# Shaping a nanobody against YbeY

The target is the bacterial endoribonuclease YbeY.

Target sequence: MNSETFTITNKTKGALPSVPFAKIKDIAMGKGYSLSLVFIGERRSKKLNGSYRNKNKSTNVLSFTLDKKNGEIFITPAVVKKQTKKFGRNFQNLVAFLFIHGLMHLKGMDHGSTMERAEQKLRKQFGI

Starting nanobody, numbered sequentially along the chain: DVQLVESGGGLVQPGGSLRLSCAASGRTDSIYIMGWFRQAPGKEREFIGAITLISGSTYYAVSEKGRFTISRDNSKNTLYLQMNSLRPEDTAVYYCAAQRPLLSIYKEENYDYWGQGTLVTVSS

Predicted structure:
Amino acid sequence: MNSETFTITNKTKGALPSVPFAKIKDIAMGKGYSLSLVFIGERRSKKLNGSYRNKNKSTNVLSFTLDKKNGEIFITPAVVKKQTKKFGRNFQNLVAFLFIHGLMHLKGMDHGSTMERAEQKLRKQFGI
Amino acid sequence: DVQLVESGGGLVQPGGSLRLSCAASGRTDSIYIMGWFRQAPGKEREFIGAITLISGSTYYAVSEKGRFTISRDNSKNTLYLQMNSLRPEDTAVYYCAAQRPLLSIYKEENYDYWGQGTLVTVSS
Repeated sequence: MNSETFTITNKTKGALPSVPFAKIKDIAMGKGYSLSLVFIGERRSKKLNGSYRNKNKSTNVLSFTLDKKNGEIFITPAVVKKQTKKFGRNFQNLVAFLFIHGLMHLKGMDHGSTMERAEQKLRKQFGI
Repeated sequence: DVQLVESGGGLVQPGGSLRLSCAASGRTDSIYIMGWFRQAPGKEREFIGAITLISGSTYYAVSEKGRFTISRDNSKNTLYLQMNSLRPEDTAVYYCAAQRPLLSIYKEENYDYWGQGTLVTVSS
């Protein structure tokens, strides 16, 4: 569902998982924050990860702050599907898990106990 | 290694319309944001708007809302700026710019590549 402050773009052939992305975004970032969520293939993920983080490999999620009230999150379903066993989560749940992780990075949180607690609080609210 | 060339500038009467083009060439697969800026005589360069090239999302300066539209032709690596209801204060040199990293879209220092600019004159 697209709105003035939340858009989803699917650049893959697969169906989008049934996750309440917009509601999670509004609670995590506020309704005034503009977020673009993009589902991409592994080739595009590898290019983005290489250009932005100097890593020549695909990855499950990337977050980019465009300005104080705008951001983009890229999720690579093909990578996520390969990681379901590692995370102990089915595909739909893992996508939601990684989306929440990406939102915490857009909030400017660094890895650590504070970020982990914020993630857990949000995941608990949505049963993730 | 990325070249940007603007075109489409010229003289137009107040209330008129103009469409600017920006052709990108070279290693264009490394670009993630393209934007438009302008600089009126004696003023600082100002942000007009930008497009993120993967999602196609567009972002505009508040002052330009509703009059200007950014679009692109994926097959031609060309960015467009459609300008409507032009006013004399829109007279400026218009620049196309591009970023490799996904950074703040309105800060000109984040743009790695710049075109030469195209002059737009709005005069009766």

Every structure and outcome here comes from computation, not measurement.

## CDR2 and CDR3 around target Phe74

Is the I54W mutant predicted to bind more tightly than the starting design, our first baseline?

Prediction: No, far less tightly. Binder Ile54, in CDR2, rests against target Arg44, Leu48 and Phe74, and its backbone hydrogen-bonds to target Lys11. With tryptophan, the nanobody has no reliable placement, suggesting that the site suits isoleucine's compact, branched shape. Ile54 stays.

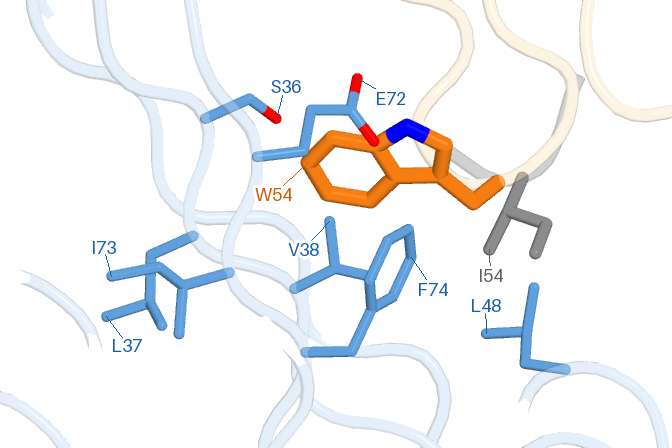
I54W laid onto the earlier design's pose, with the old side chain gray, the new one orange and target residues, including Val38, Leu48 and Phe74, blue. These views use one predicted model apiece and draw its polar contacts as dashes; the text counts only contacts that most of the models share.

Does I54M/Y59R gain or lose predicted affinity compared with the baseline?

Prediction: It loses a great deal. Besides replacing binder Ile54 with a flexible chain, it puts a positive charge where binder Tyr59 lies against target Leu66 and Asn70. No convincing complex emerges, and either mutation could be responsible. Neither is kept.

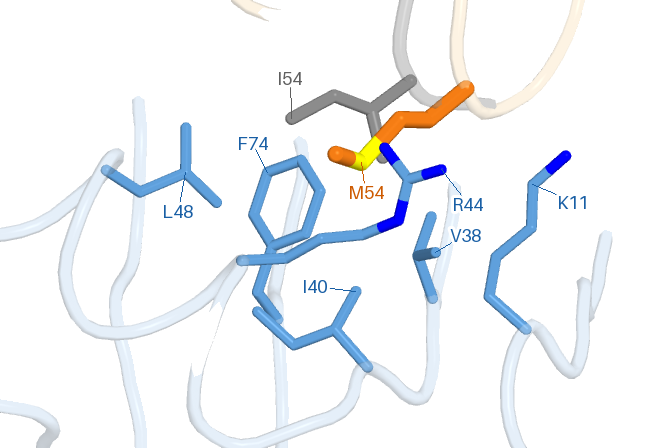
I54M near target Lys11, Arg44, Leu48 and Phe74.

Would you expect the L102Y mutant to bind more tightly or more loosely than the baseline?

Prediction: Much more tightly. Binder Leu102, in CDR3, contacts target Phe64 and Phe74. Tyrosine keeps both, reaches target Leu66 and Glu72, and hydrogen-bonds to Glu72. Its ring probably suits the hydrophobic surface while its hydroxyl satisfies the neighbouring carboxylate. This mutant becomes the baseline.

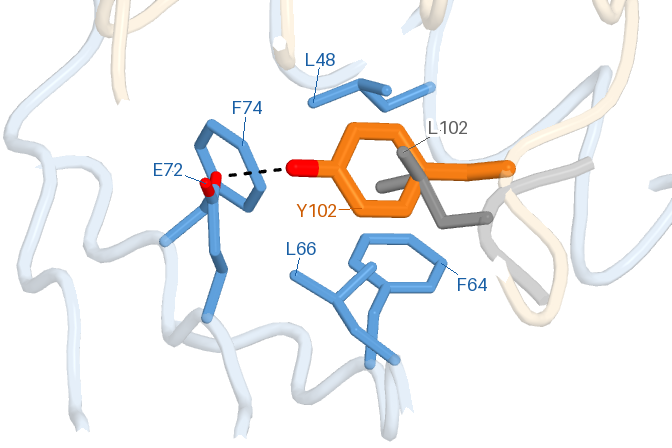
L102Y among target Phe64, Leu66, Glu72 and Phe74.

In what direction, if any, would T52N move predicted binding?

Prediction: Sharply downward. Binder Thr52, in CDR2, sits against target Leu66 and Glu72 and hydrogen-bonds to the latter. Asparagine leaves the binding mode uncertain. It can also form hydrogen bonds, but this site may need threonine's small combination of hydroxyl and methyl. Thr52 stays.

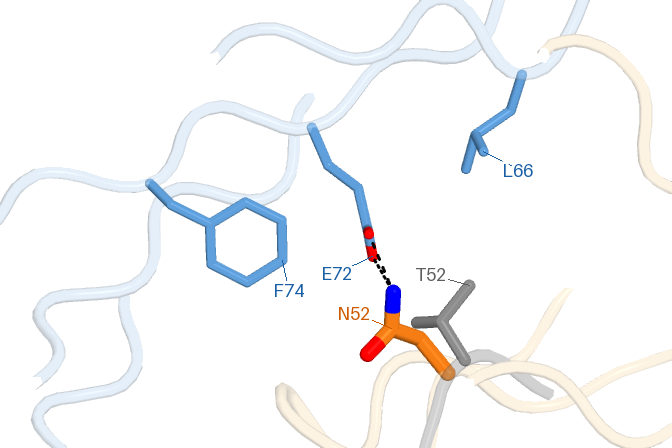
T52N beside target Leu66, Glu72 and Phe74.

Is the effect of I54F on computed affinity positive, negative or null?

Prediction: Strongly negative. Isoleucine's fit against target Arg44, Leu48 and Phe74 gives way to a complex too uncertain to interpret. Phenylalanine is also hydrophobic, so shape seems to matter here. The baseline is unchanged.

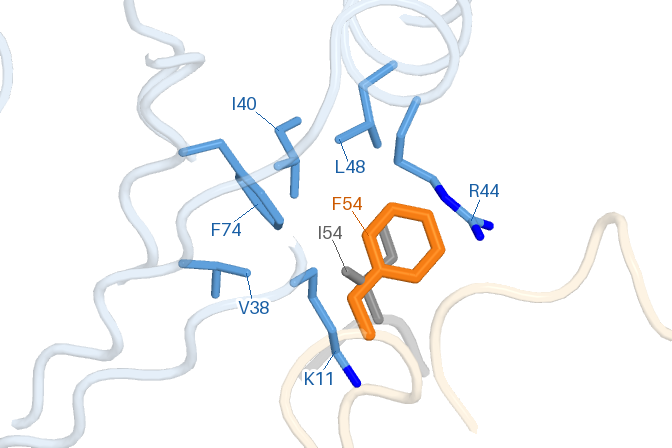
I54F with target Val38, Arg44, Leu48 and Phe74.

## Target Lys47 and the strands

Does D29E/I105W bring about stronger modelled binding than the baseline's?

Prediction: No, binding weakens greatly. Binder Asp29, in CDR1, makes a salt bridge and a backbone hydrogen bond with target Lys47, which the longer glutamate only grazes. In CDR3, binder Ile105 pairs backbone to backbone with target Leu66; tryptophan contacts Leu66 and Asp67 but lacks that hydrogen bond. Binder Thr52 also loses its contact with Leu66, and binder Tyr59 its hydrogen bond to target Glu72. The damage could start in either loop, and both mutations are dropped.

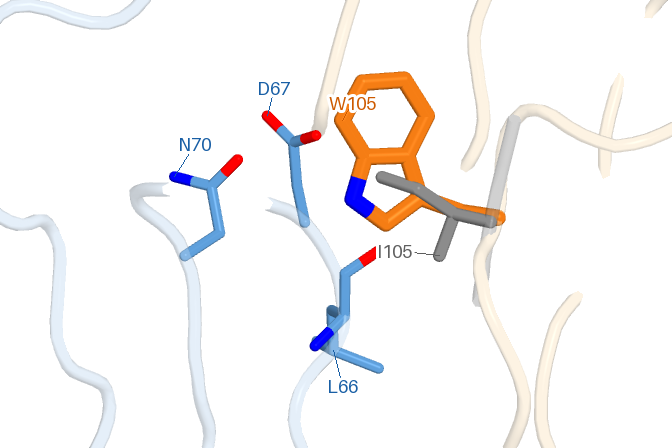
I105W alongside target Leu66, Asp67 and Asn70.

Is the S57N/Y102W mutant expected to hold the target more tightly than the baseline does?

Prediction: No, far less tightly. Binder Ser57, in CDR2, hydrogen-bonds to target Ser36, and asparagine adds a bond to target Thr7. Tryptophan at binder position 102 extends the packing to the target's Leu48 and Tyr52 but gives up the hydrogen bond to Glu72. That loss may outweigh the added contacts, though the two mutations cannot be separated. The baseline stands.

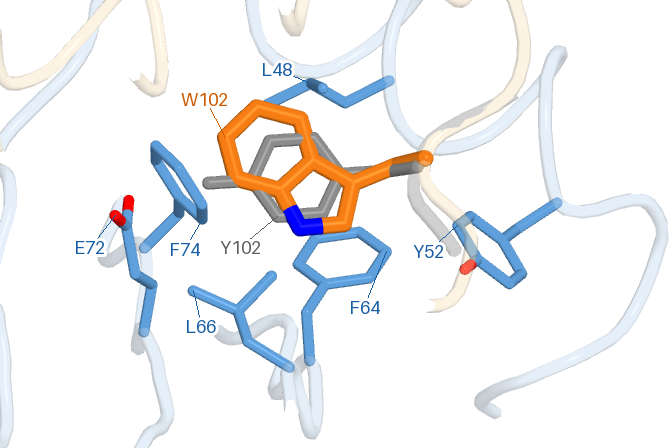
Y102W among target Leu48, Tyr52, Phe64, Glu72 and Phe74.

Does D29G/T52F gain or lose predicted affinity against the baseline?

Prediction: It loses a great deal. Glycine removes the binder charge that pairs with target Lys47, and phenylalanine puts a bulky ring where binder Thr52 hydrogen-bonds to target Glu72. The nanobody cannot be placed with confidence, and either mutation could be the cause. Neither is kept.

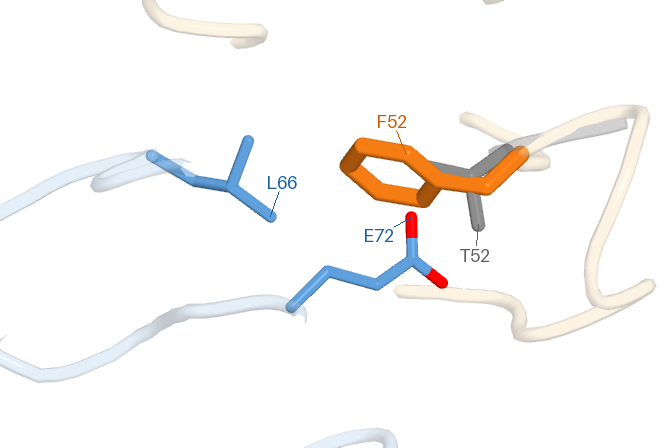
T52F beside target Leu66 and Glu72.

Is the L103G/S104L mutant computed to bind more tightly or more loosely than the baseline?

Prediction: More tightly. Binder position 103 only brushes target Thr65 and Leu66, whether leucine or glycine. Binder Ser104 is similarly marginal, but leucine there settles against Thr65, and binder Tyr102 picks up target Leu48. Added packing may help, or glycine's flexibility may let CDR3 adjust. Both mutations join the baseline.

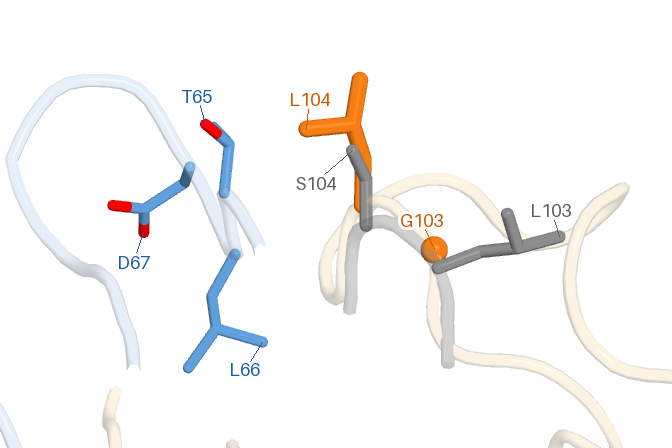
L103G/S104L beside target Thr65, Leu66 and Asp67.

## The surface around target Leu48

Which way, if at all, would T52I/I54L move modelled binding?

Prediction: Steeply downward. Isoleucine at binder position 52 removes the hydroxyl that can bond to target Glu72, while leucine at 54 shifts the branch point of the side chain facing target Leu48 and Phe74. Both look modest, yet together they leave no dependable arrangement on the target. Neither is kept.

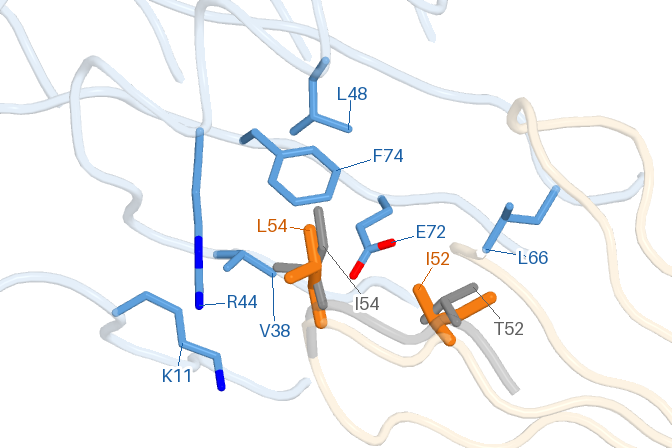
T52I/I54L near target Arg44, Leu48, Leu66, Glu72 and Phe74.

Is the predicted effect of Y102M/L104P on affinity positive, negative or null?

Prediction: Negative. Methionine at binder position 102 retains target Leu48, Phe64 and Phe74 but loses Leu66 and the hydrogen bond to Glu72. Proline at 104 only skims target Thr65, where leucine packed. Either loss could matter, and the baseline stays.

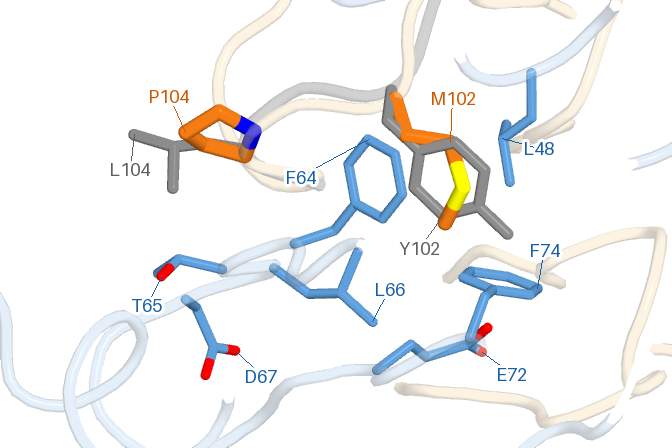
Y102M/L104P with target Phe64, Thr65, Leu66, Glu72 and Phe74.

Does I54Y bring about stronger predicted binding than the baseline's?

Prediction: No, binding weakens greatly. Tyrosine keeps isoleucine's backbone hydrogen bond to target Lys11 and its contacts with target Arg44, Leu48 and Phe74, so the contacts do not explain the drop. Binder Ile54 remains.

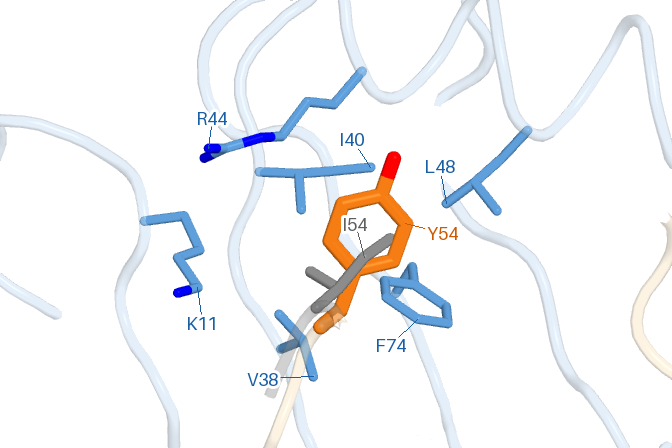
I54Y beside target Lys11, Arg44, Leu48 and Phe74.

## The neighbourhood of target Glu72

Is the S57V/P101R mutant predicted to bind more tightly than the baseline?

Prediction: Yes, more tightly. Binder Val57 gives up serine's hydrogen bond to target Ser36 and only lightly touches target Thr7, Ser36 and Glu72. Binder Pro101, in CDR3, has no lasting target contact, while arginine just reaches target Ser51. Binder Leu104 gains packing against target Leu66, so the benefit may be indirect. Both mutations enter the baseline.

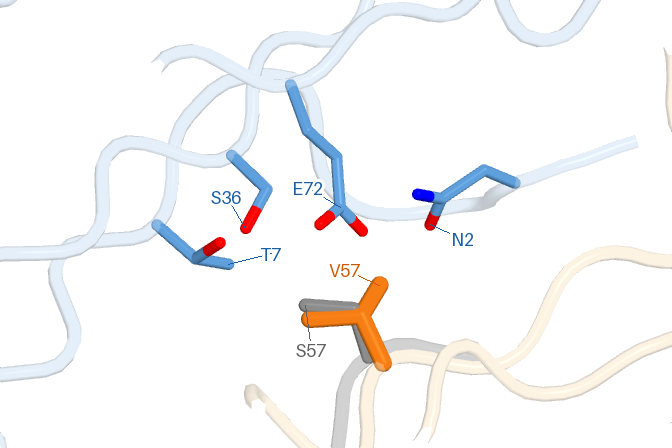
S57V near target Thr7, Ser36 and Glu72.

Does Y59A/Y106S gain or lose modelled affinity relative to the baseline?

Prediction: Neither; affinity is roughly conserved. Binder position 59 loses its packing against target Leu66 and Asn70 and its hydrogen bond to Glu72, and position 106 lets go of target Asp67. Binder Thr52 also loses its bond to Glu72, and binder Leu104 its contact with Leu66. New packing may compensate: binder Val57, Arg101 and Ile105 meet target Ser36, Ser51 and Asp67, respectively. The baseline is retained.

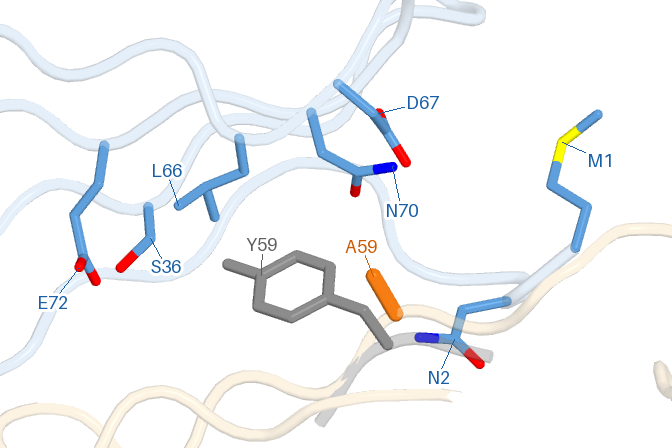
Y59A with target Leu66, Asp67, Asn70 and Glu72.

Would you expect T52D/Y102K to bind more tightly or more loosely than the baseline?

Prediction: Much more loosely. Binder Lys102 forms a salt bridge with target Glu72 and keeps Leu48, Phe64 and Phe74, though not Leu66, while binder Arg101 gains packing against target Ser51. However, binder Asp52 replaces threonine's hydrogen bond with a negative charge close to Glu72. Repulsion, or the cost of burying lysine, may outweigh the salt bridge. Neither mutation is kept.

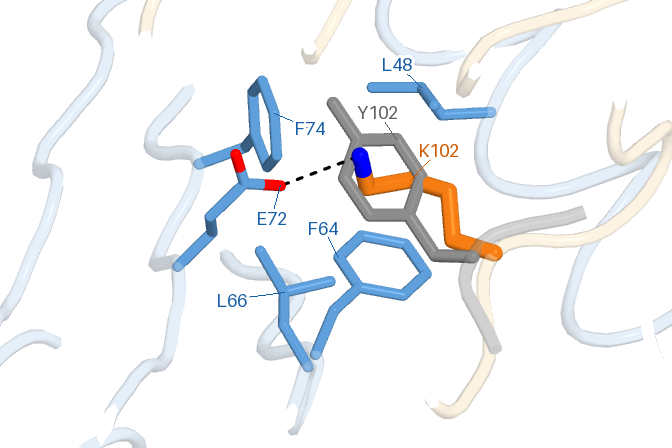
Y102K among target Leu48, Phe64, Glu72 and Phe74.

## The whole interface

The best design carries S57V/P101R/L102Y/L103G/S104L and is predicted, with a confidently modelled interface, to bind far better than the start.

Final sequence: DVQLVESGGGLVQPGGSLRLSCAASGRTDSIYIMGWFRQAPGKEREFIGAITLISGVTYYAVSEKGRFTISRDNSKNTLYLQMNSLRPEDTAVYYCAAQRRYGLIYKEENYDYWGQGTLVTVSS

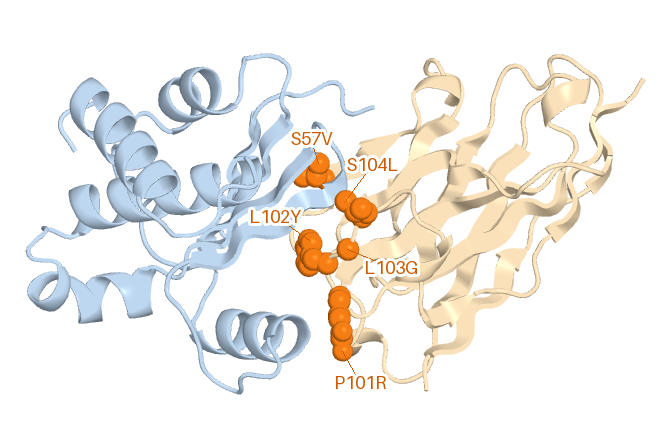
The final complex, with the target pale blue, the binder pale orange and side chains that differ from the start as orange spheres.

The predictions favor tyrosine at binder position 102, covering target Leu48, Phe64, Leu66 and Phe74 while hydrogen-bonding to Glu72. In CDR2 they favor small, neutral Thr52 beside target Glu72 and compact Ile54 against target Arg44, Leu48 and Phe74. Binder Gly103 with Leu104, and Val57 with Arg101, are supported only as pairs.

The favored design also keeps binder Asp29 paired with target Lys47, binder Tyr32 and Ser55 hydrogen-bonded to target Ser51 and Glu72 respectively, and the backbone bond from binder Ile105 to target Leu66. Binder Tyr59 and Tyr106 appear more forgiving. The predictions argue against aromatic rings at binder position 54, asparagine at 52 and, from paired mutations only, bulk or negative charge at 52 and tryptophan, methionine or lysine in place of Tyr102.